Biochemist: The target is a DUF2188 domain-containing protein from Eikenella, with this sequence: MKTIYLAQAFAFEVKKGKATKKLLNEQPIQYASADQAISRARRMAETKAGAIAIAQQYDEATGEAGDYEVLWQGGTLPQGLVED

The starting minibinder is: QLILFYLKKFFGKKEARTYLIIVINAEGIVKQSDKAPDLKEALDELKAAAKGGPTASEFRRAMKNVERAFFKFMEEQQNQ

Co-folded model of the target and the binder:
């Protein structure tokens, strides 16, 4: 089992100079630690519609996902991404 | 969104959320990078399966392919 730490931002789609209600998923970025992912996600949320930081376990031998933890979240996130 | 619908239909609540996180991450990667062609192909096949009204077996297979391509891509980034 390995753990990767990710931060991902979400931006409202812009059409004809106007933001729509559609969220676009930006490329997630890996960080060396949970604290780095959290710090970056907080900064992303300052200028983007939303952001999330995640610790994701995976089995490097099989490529299968293990448990995850939401380290931080802010702003507007895609439907279903976090628990109600 | 069709993918979320089938995740909830074919997986337990906890598994469905894990896979949704992976799909959302994968969409961000393929939209902003052309360095993940295998992940893009797997993701496109998952979306096509969802549009076609998949069986549980068909959807699980497509989702597993996305899962494997995603972690392969993430490992390759670590080696950069």
């Amino acid at each position: 089992m390995k753990t990767i730490y990710l931060a991902q931002a979400f931006a409202f789609e812009v059409k004809k100079g106007k933001a729509t209600k559609k969220l676009l998923n930006e490329q997630p970025i890996q960080y060396a630690s949970a604290d780095q992912a959290i710090s970056r996600a907080r900064r992303m949320a300052e200028t983007k519609a939303g952001a999330i930081a995640i610790a994701q376990q995976y089995d490097e031998a099989t490529g299968e996902a293990g448990d995850y933890e939401v380290l931080w979240q802010g702003g507007t996130l895609p439907q279903g991404l976090v628990e109600d | 969104q069709l993918i979320l619908f089938y995740l909830k239909k074919f997986f337990g609540k906890k598994e469905a959320r894990t896979y949704l996180i992976i799909v959302i991450n994968a969409e961000g990667i393929v939209k902003q990078s052309d360095k993940a062609p295998d992940l893009k192909e797997a993701l496109d096949e998952l979306k096509a399966a969802a549009k076609g009204g998949p069986t549980a077996s068909e959807f699980r297979r497509a989702m597993k392919n996305v899962e494997r391509a995603f972690f392969k891509f993430m490992e390759e980034q670590q080696n950069q």

Structural biologist: The structures are computed, and every effect on binding is a prediction untested by experiment.

Biochemist: The binder's Arg17 touches target Tyr68, Gly80, Val82 and Glu83, and its Phe71 lies against target Ile4, Gln56, Tyr58 and Ala65. Can you tell me whether R17P/F71E damages the interface?

Structural biologist: Yes, predicted binding suffers greatly, and no reliable complex emerges. Proline may distort helix 2, while glutamate puts charge against a largely nonpolar patch.

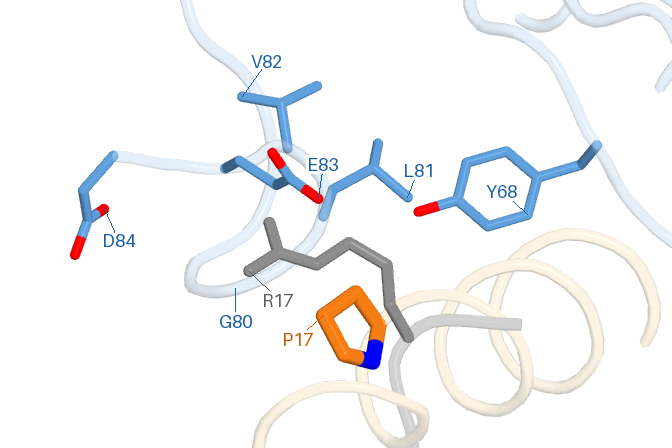
R17P, overlaid on the parent's pose near target Tyr68, Val82 and Glu83, with the old side chain gray, the new orange and target residues blue. Only one of the repeated predictions is pictured each time, with dashes for its possible hydrogen bonds; only those that persist from model to model count as bonds in the text.

Biochemist: Binder Ile24 contacts target Phe10, Asn25, Pro78 and Leu81, and its backbone hydrogen-bonds to target Gln8 and Asn25. Is the I24V variant a stronger binder?

Structural biologist: No, it's predicted to be weaker. Valine keeps everything except Pro78, so the cost may come from leaving that nonpolar site less well filled.

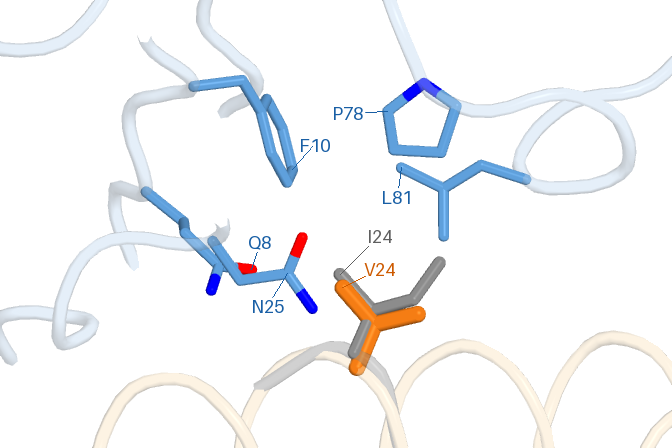
I24V beside target Phe10, Pro78 and Leu81.

Biochemist: Take Ile24 again, along with binder Glu75, which hydrogen-bonds to target Tyr58. Is binding impaired by I24S/E75N?

Structural biologist: No, it's preserved in the prediction, though the parent sequence stays. Asn75 only grazes Tyr58. Ser24 gives up the nonpolar contacts but adds side-chain hydrogen bonds to target Gln8 and Asn25, which may compensate as valine cannot.

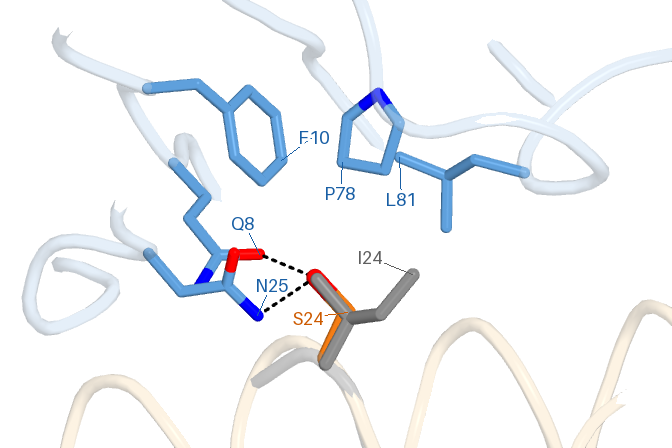
I24S beside target Gln8, Phe10 and Asn25.

Biochemist: Binder Gln32 touches target Glu26 and hydrogen-bonds to the backbone of target Gln27, while Phe71 covers the target's Ile4 patch. True or false: Q32F/F71L binds less tightly than the parent sequence.

Structural biologist: True, far less tightly by prediction, with no dependable placement. Phenylalanine cannot supply glutamine's hydrogen bond, and leucine offers less surface than a ring; either could matter.

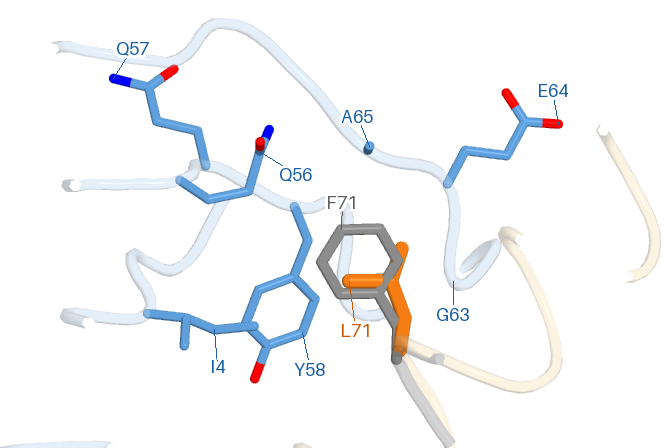
F71L beside target Ile4, Gln56, Tyr58 and Ala65.

Biochemist: Binder Lys14 hardly reaches target Asp67 and Tyr68, and binder Glu27 hydrogen-bonds to target Asn25. Which way does binding move with K14R/E27I?

Structural biologist: Downward: predicted binding deteriorates. Arg14 gains salt bridges to target Asp67 and Glu83 and a hydrogen bond to Tyr68's backbone. Ile27 loses the Asn25 bond, which may outweigh those gains.

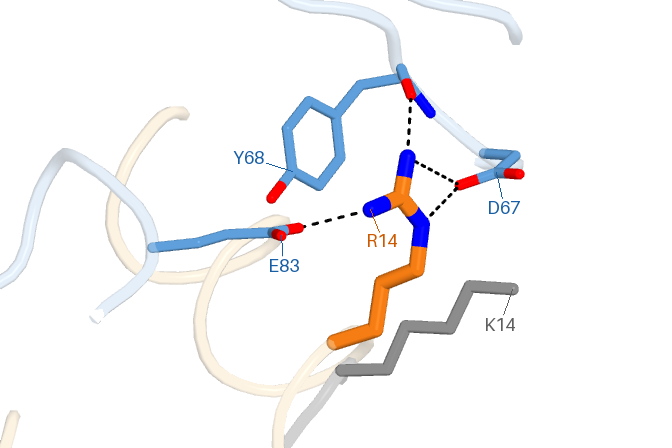
K14R beside target Asp67, Tyr68 and Glu83.

Biochemist: Binder Glu41, in helix 3, has no steady target contact, while Ile24 still reaches target Pro78. Does I24V/E41K damage the interface?

Structural biologist: No, it's expected to benefit binding, and this becomes the parent sequence. Val24 again loses Pro78, but binder Leu20 gains target Leu81, and binder Arg68 forms a salt bridge with target Glu64. Since I24V alone fares worse, E41K appears to make the difference. Lys41 has no steady contact to explain that, though it might act through long-range electrostatics.

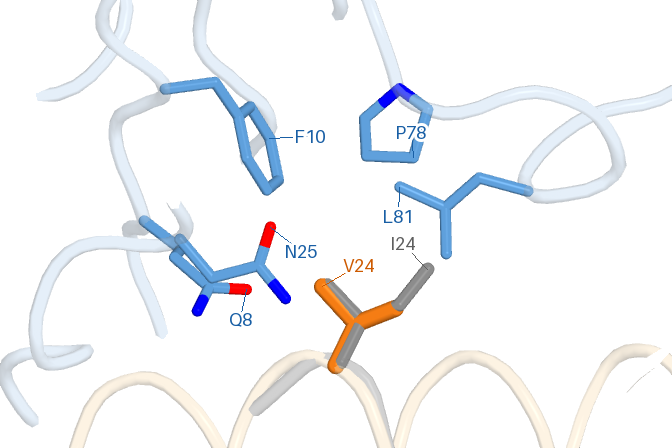
I24V among target Phe10, Asn25, Pro78 and Leu81.

Biochemist: Binder Tyr19 skims target Ala65, and binder Glu67 hydrogen-bonds to that alanine's backbone. Is Y19R/E67R a stronger binder?

Structural biologist: No, it's predicted to be much weaker, without a credible complex. Arginine cannot replace glutamate as a hydrogen-bond acceptor, though losing the tyrosine could also unsettle the binder.

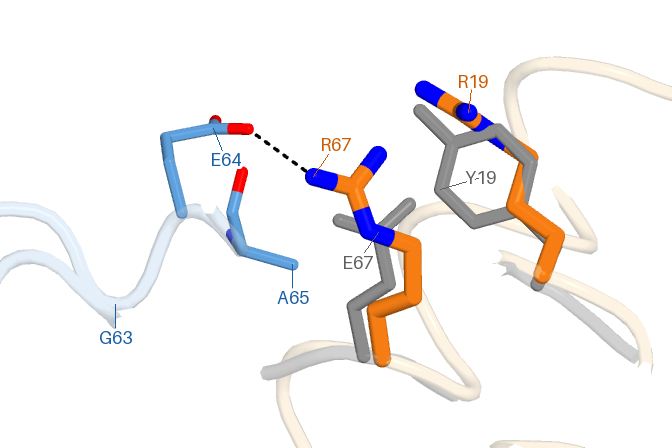
E67R and Y19R with target Gly63, Glu64 and Ala65.

Biochemist: Binder Arg17 now rests against target Tyr68, Leu81, Val82 and Glu83 and hydrogen-bonds to the backbone of target Gly80. Is binding impaired by R17K?

Structural biologist: No, modelled binding is preserved, and the parent sequence stays. Lysine keeps Tyr68, Leu81 and Val82, suggesting that the side chain's hydrocarbon stretch matters more than the hydrogen bond.

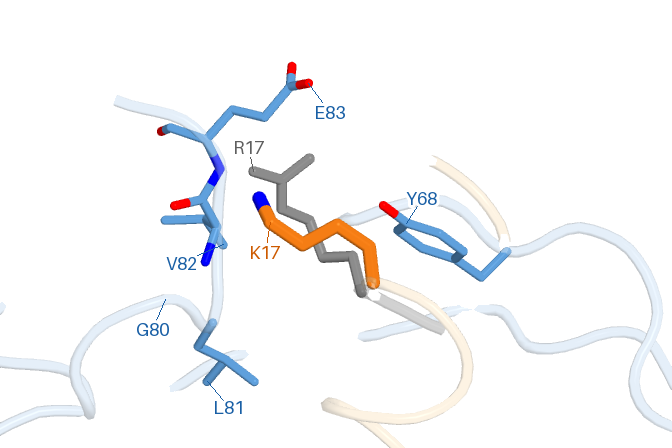
R17K beside target Tyr68, Gly80, Leu81 and Val82.

Biochemist: Binder Glu27 bonds to target Asn25, and binder Gly28 lightly brushes target Gln8 and Asn25 through Pro28. True or false: E27Q/G28Y binds less tightly than the parent sequence.

Structural biologist: True, predicted binding is far weaker, and the binder's position is uncertain. A tyrosine may not fit where the helix passes so near the target, although E27Q could contribute.

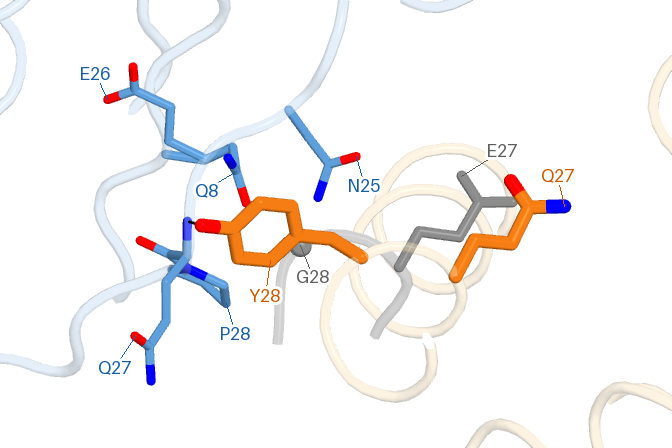
G28Y and E27Q with target Gln8 and Asn25 through Pro28.

Biochemist: Binder Val24 touches target Phe10, Asn25 and Leu81, and binder Gln32 bonds to the backbone of target Gln27. In which direction does V24L/Q32R take binding?

Structural biologist: Sharply downward in the prediction. Leu24 reaches target Pro78 but loses its packing against Phe10 and Asn25, while Arg32 bonds to the backbone of target Asn25 instead. The larger side chains may fit poorly, and binder Arg68 also loses its salt bridge.

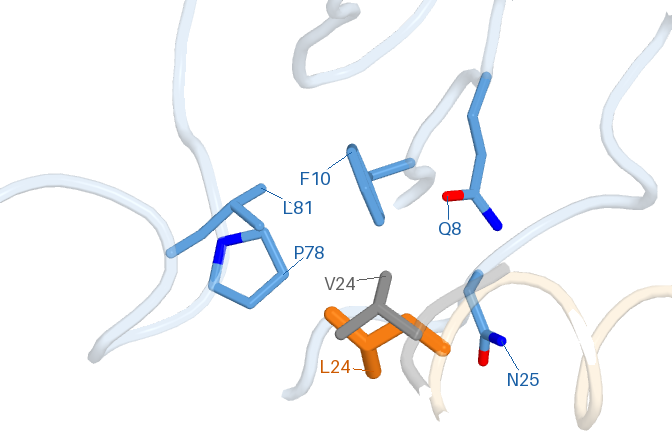
V24L beside target Phe10, Asn25, Pro78 and Leu81.

Biochemist: Binder Lys64 and Arg68 both form salt bridges with target Glu64, and Arg68 also contacts target Thr62 and Gly63. Would K64R/R68T damage the interface?

Structural biologist: Yes, binding is expected to suffer. Arg64 keeps its bridge and picks up Thr62's backbone, but Thr68 scarcely reaches the target. Losing that long, positive side chain is the likely cost.

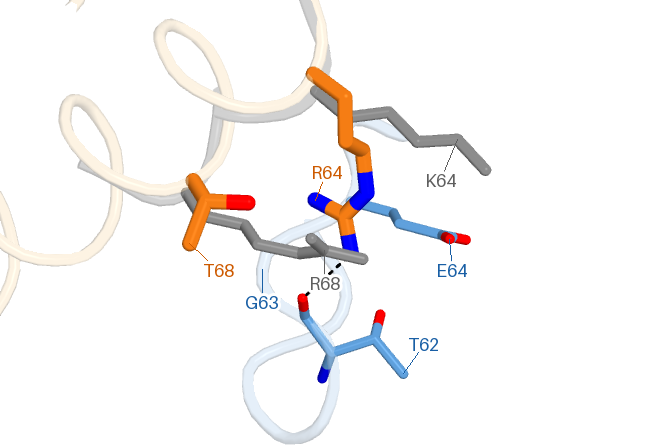
K64R and R68T with target Thr62, Gly63 and Glu64.

Biochemist: Binder Leu20 lies against target Gly80 and Leu81, and binder Ile21 against target Ile54, Tyr68 and Leu81. Is L20R/I21L a stronger binder?

Structural biologist: No, it's predicted to bind about as well, and isn't carried forward. Both positions keep their partners, probably explaining the tolerance. Arg20 adds a hydrogen bond to the backbone of target Gln79, while binder Arg68 loses one to target Thr62.

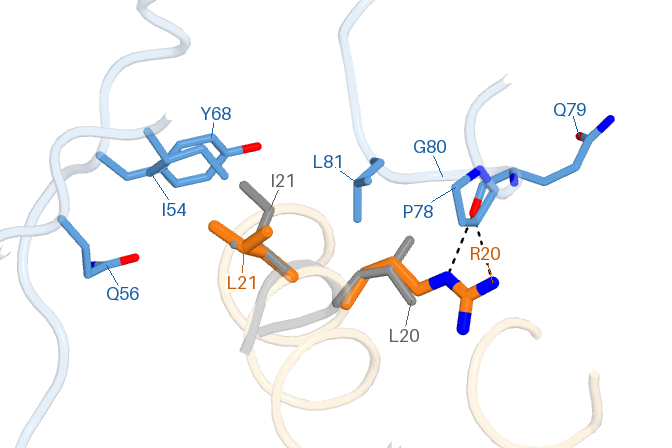
I21L and L20R with target Ile54, Tyr68, Gln79 and Leu81.

Biochemist: Binder Gln32 still meets target Glu26 and Gln27, and Phe71 the target's patch around Ile4 and Tyr58. Is binding impaired by Q32K/F71D?

Structural biologist: Yes, severely in the prediction, leaving no trustworthy arrangement. Short, charged aspartate seems ill suited to that patch, though Q32K may share the blame.

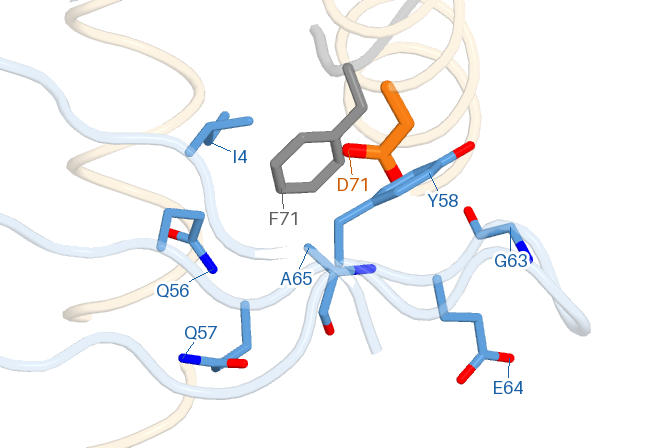
F71D beside target Ile4, Gln56, Tyr58 and Ala65.

Biochemist: Binder Met74 touches target Ile4 and Gln30, bonding to the latter through its backbone, and Gln32 holds target Gln27. True or false: Q32R/M74L binds less tightly than the parent sequence.

Structural biologist: True, much less tightly as modelled. Leu74 touches target Ile4 and Leu6 but loses Gln30, and Arg32 merely leans on Gln27. The hydrogen bonds lost at both sites may explain it.

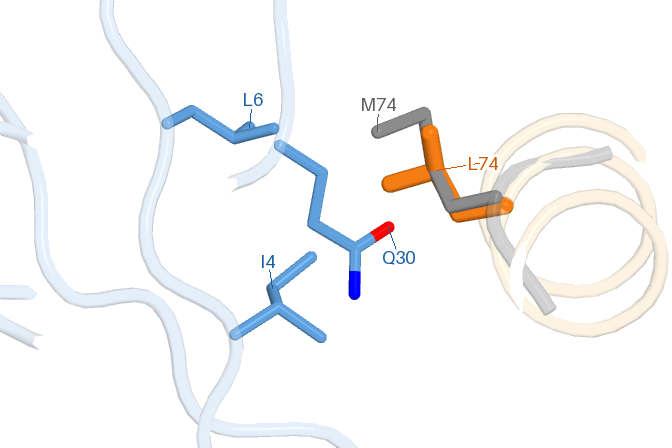
M74L beside target Ile4, Leu6 and Gln30.

Biochemist: Binder Glu27 bonds to target Asn25, and binder Glu75 to target Tyr58, near the like charge of target Glu60. Which way does binding go with E27K/E75P?

Structural biologist: Steeply downward by prediction, with no convincing complex. Any relief of repulsion is probably outweighed by losing those bonds or by proline disrupting helix 4.

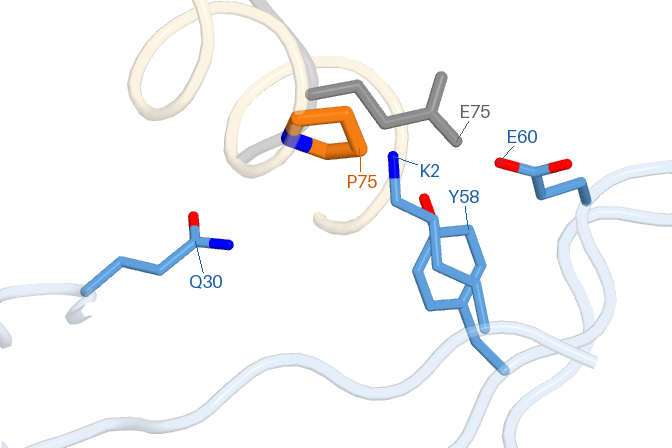
E75P beside target Tyr58 and Glu60.

Biochemist: The binder's own Asn25 touches target Pro28. Can you tell me whether N25Q damages the interface?

Structural biologist: No, predicted binding benefits greatly, and this becomes the parent sequence. Gln25 keeps Pro28 and also reaches target Gln8. Its extra methylene probably lets the same amide chemistry span the gap.

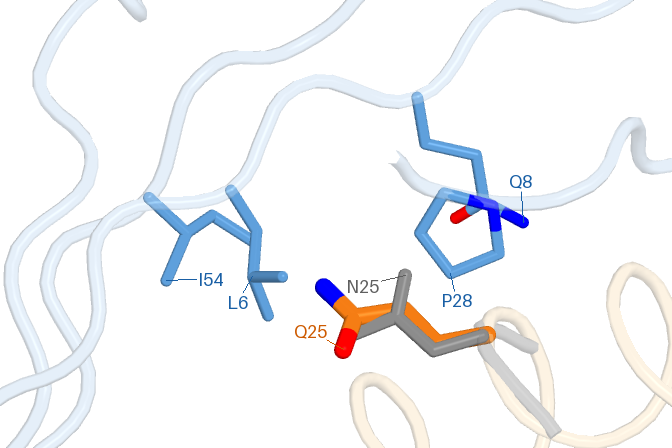
N25Q beside target Leu6, Gln8, Pro28 and Ile54.

Biochemist: Binder Lys14 still only grazes target Asp67 and Tyr68, while binder Gln78 hydrogen-bonds to target Lys2 and Gln30. Is K14R/Q78A a stronger binder?

Structural biologist: Yes, stronger in the prediction, making it the new parent sequence. Ala78 gives up those bonds, but Arg14 forms a salt bridge with Asp67 and lies against Tyr68, hydrogen-bonding to its backbone and side chain. That may be the gain, with binder Glu27 intact this time, but neither edit appears alone.

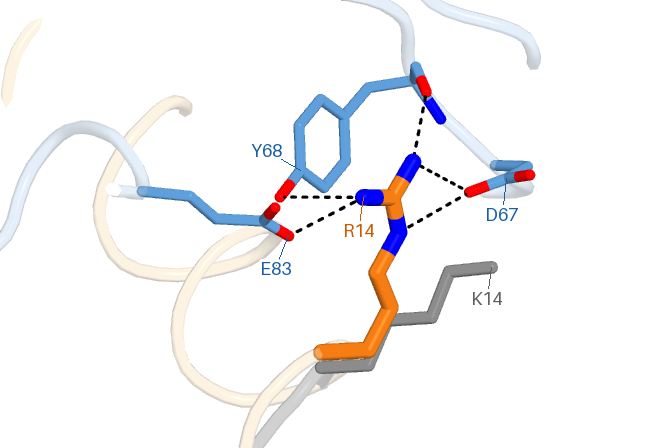
K14R with target Asp67, Tyr68 and Glu83.

Biochemist: Binder Thr18 touches target Tyr68, and binder Ile21 touches target Ile54, Tyr68 and Leu81. Is binding impaired by T18I/I21L?

Structural biologist: Yes, modelled binding is impaired. Both keep their partners, but binder Arg14 loses its packing and backbone bond with Tyr68. Since I21L is tolerated alongside L20R, crowding by Ile18 is a plausible cause.

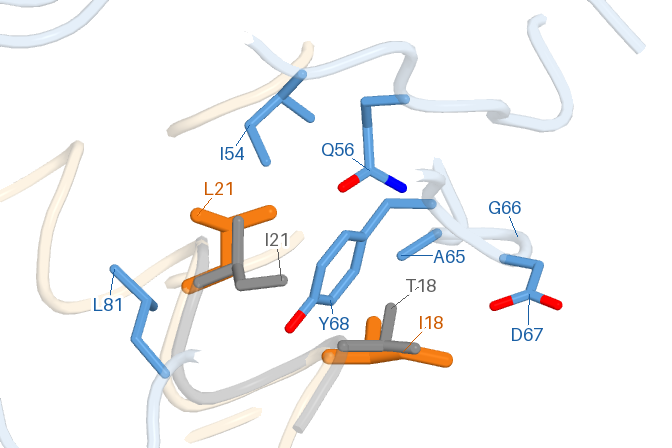
I21L and T18I with target Ile54, Tyr68 and Leu81.

Biochemist: Which design comes out best overall?

Structural biologist: The one carrying K14R/I24V/N25Q/E41K/Q78A, predicted to bind far better than the start: QLILFYLKKFFGKREARTYLIIVVQAEGIVKQSDKAPDLKKALDELKAAAKGGPTASEFRRAMKNVERAFFKFMEEQANQ

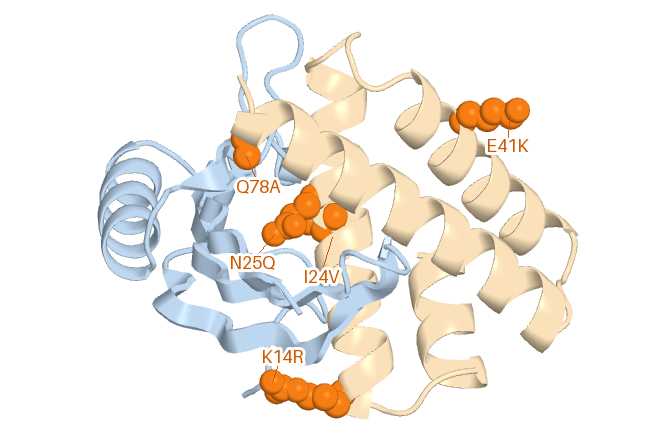
The final complex, with the target pale blue, the binder pale orange and side chains that differ from the start as orange spheres.

Biochemist: What does this target want from a binder?

Structural biologist: The predictions favor two helices with nonpolar contacts bordered by polar ones. On binder helix 2, they favor Arg14 by target Asp67 and Tyr68, arginine or lysine at 17, and an aliphatic residue at 21 against target Ile54, Tyr68 and Leu81. Binder position 24 supplies backbone hydrogen bonds, with valine favored only alongside Lys41. Glutamine at binder position 25, spanning target Gln8 and Pro28, is the clearest single gain.

On binder helix 4, they favor Phe71 and Met74 over target Ile4, positive side chains at 64 and 68 around target Glu64, and glutamates at 67 and 75 bonding to target Ala65 and Tyr58.

They disfavor prolines in these helices, bulk at binder position 28, and replacing the binder's Glu27, Gln32 or Phe71. Those warnings all come from paired edits, so each position's share remains uncertain.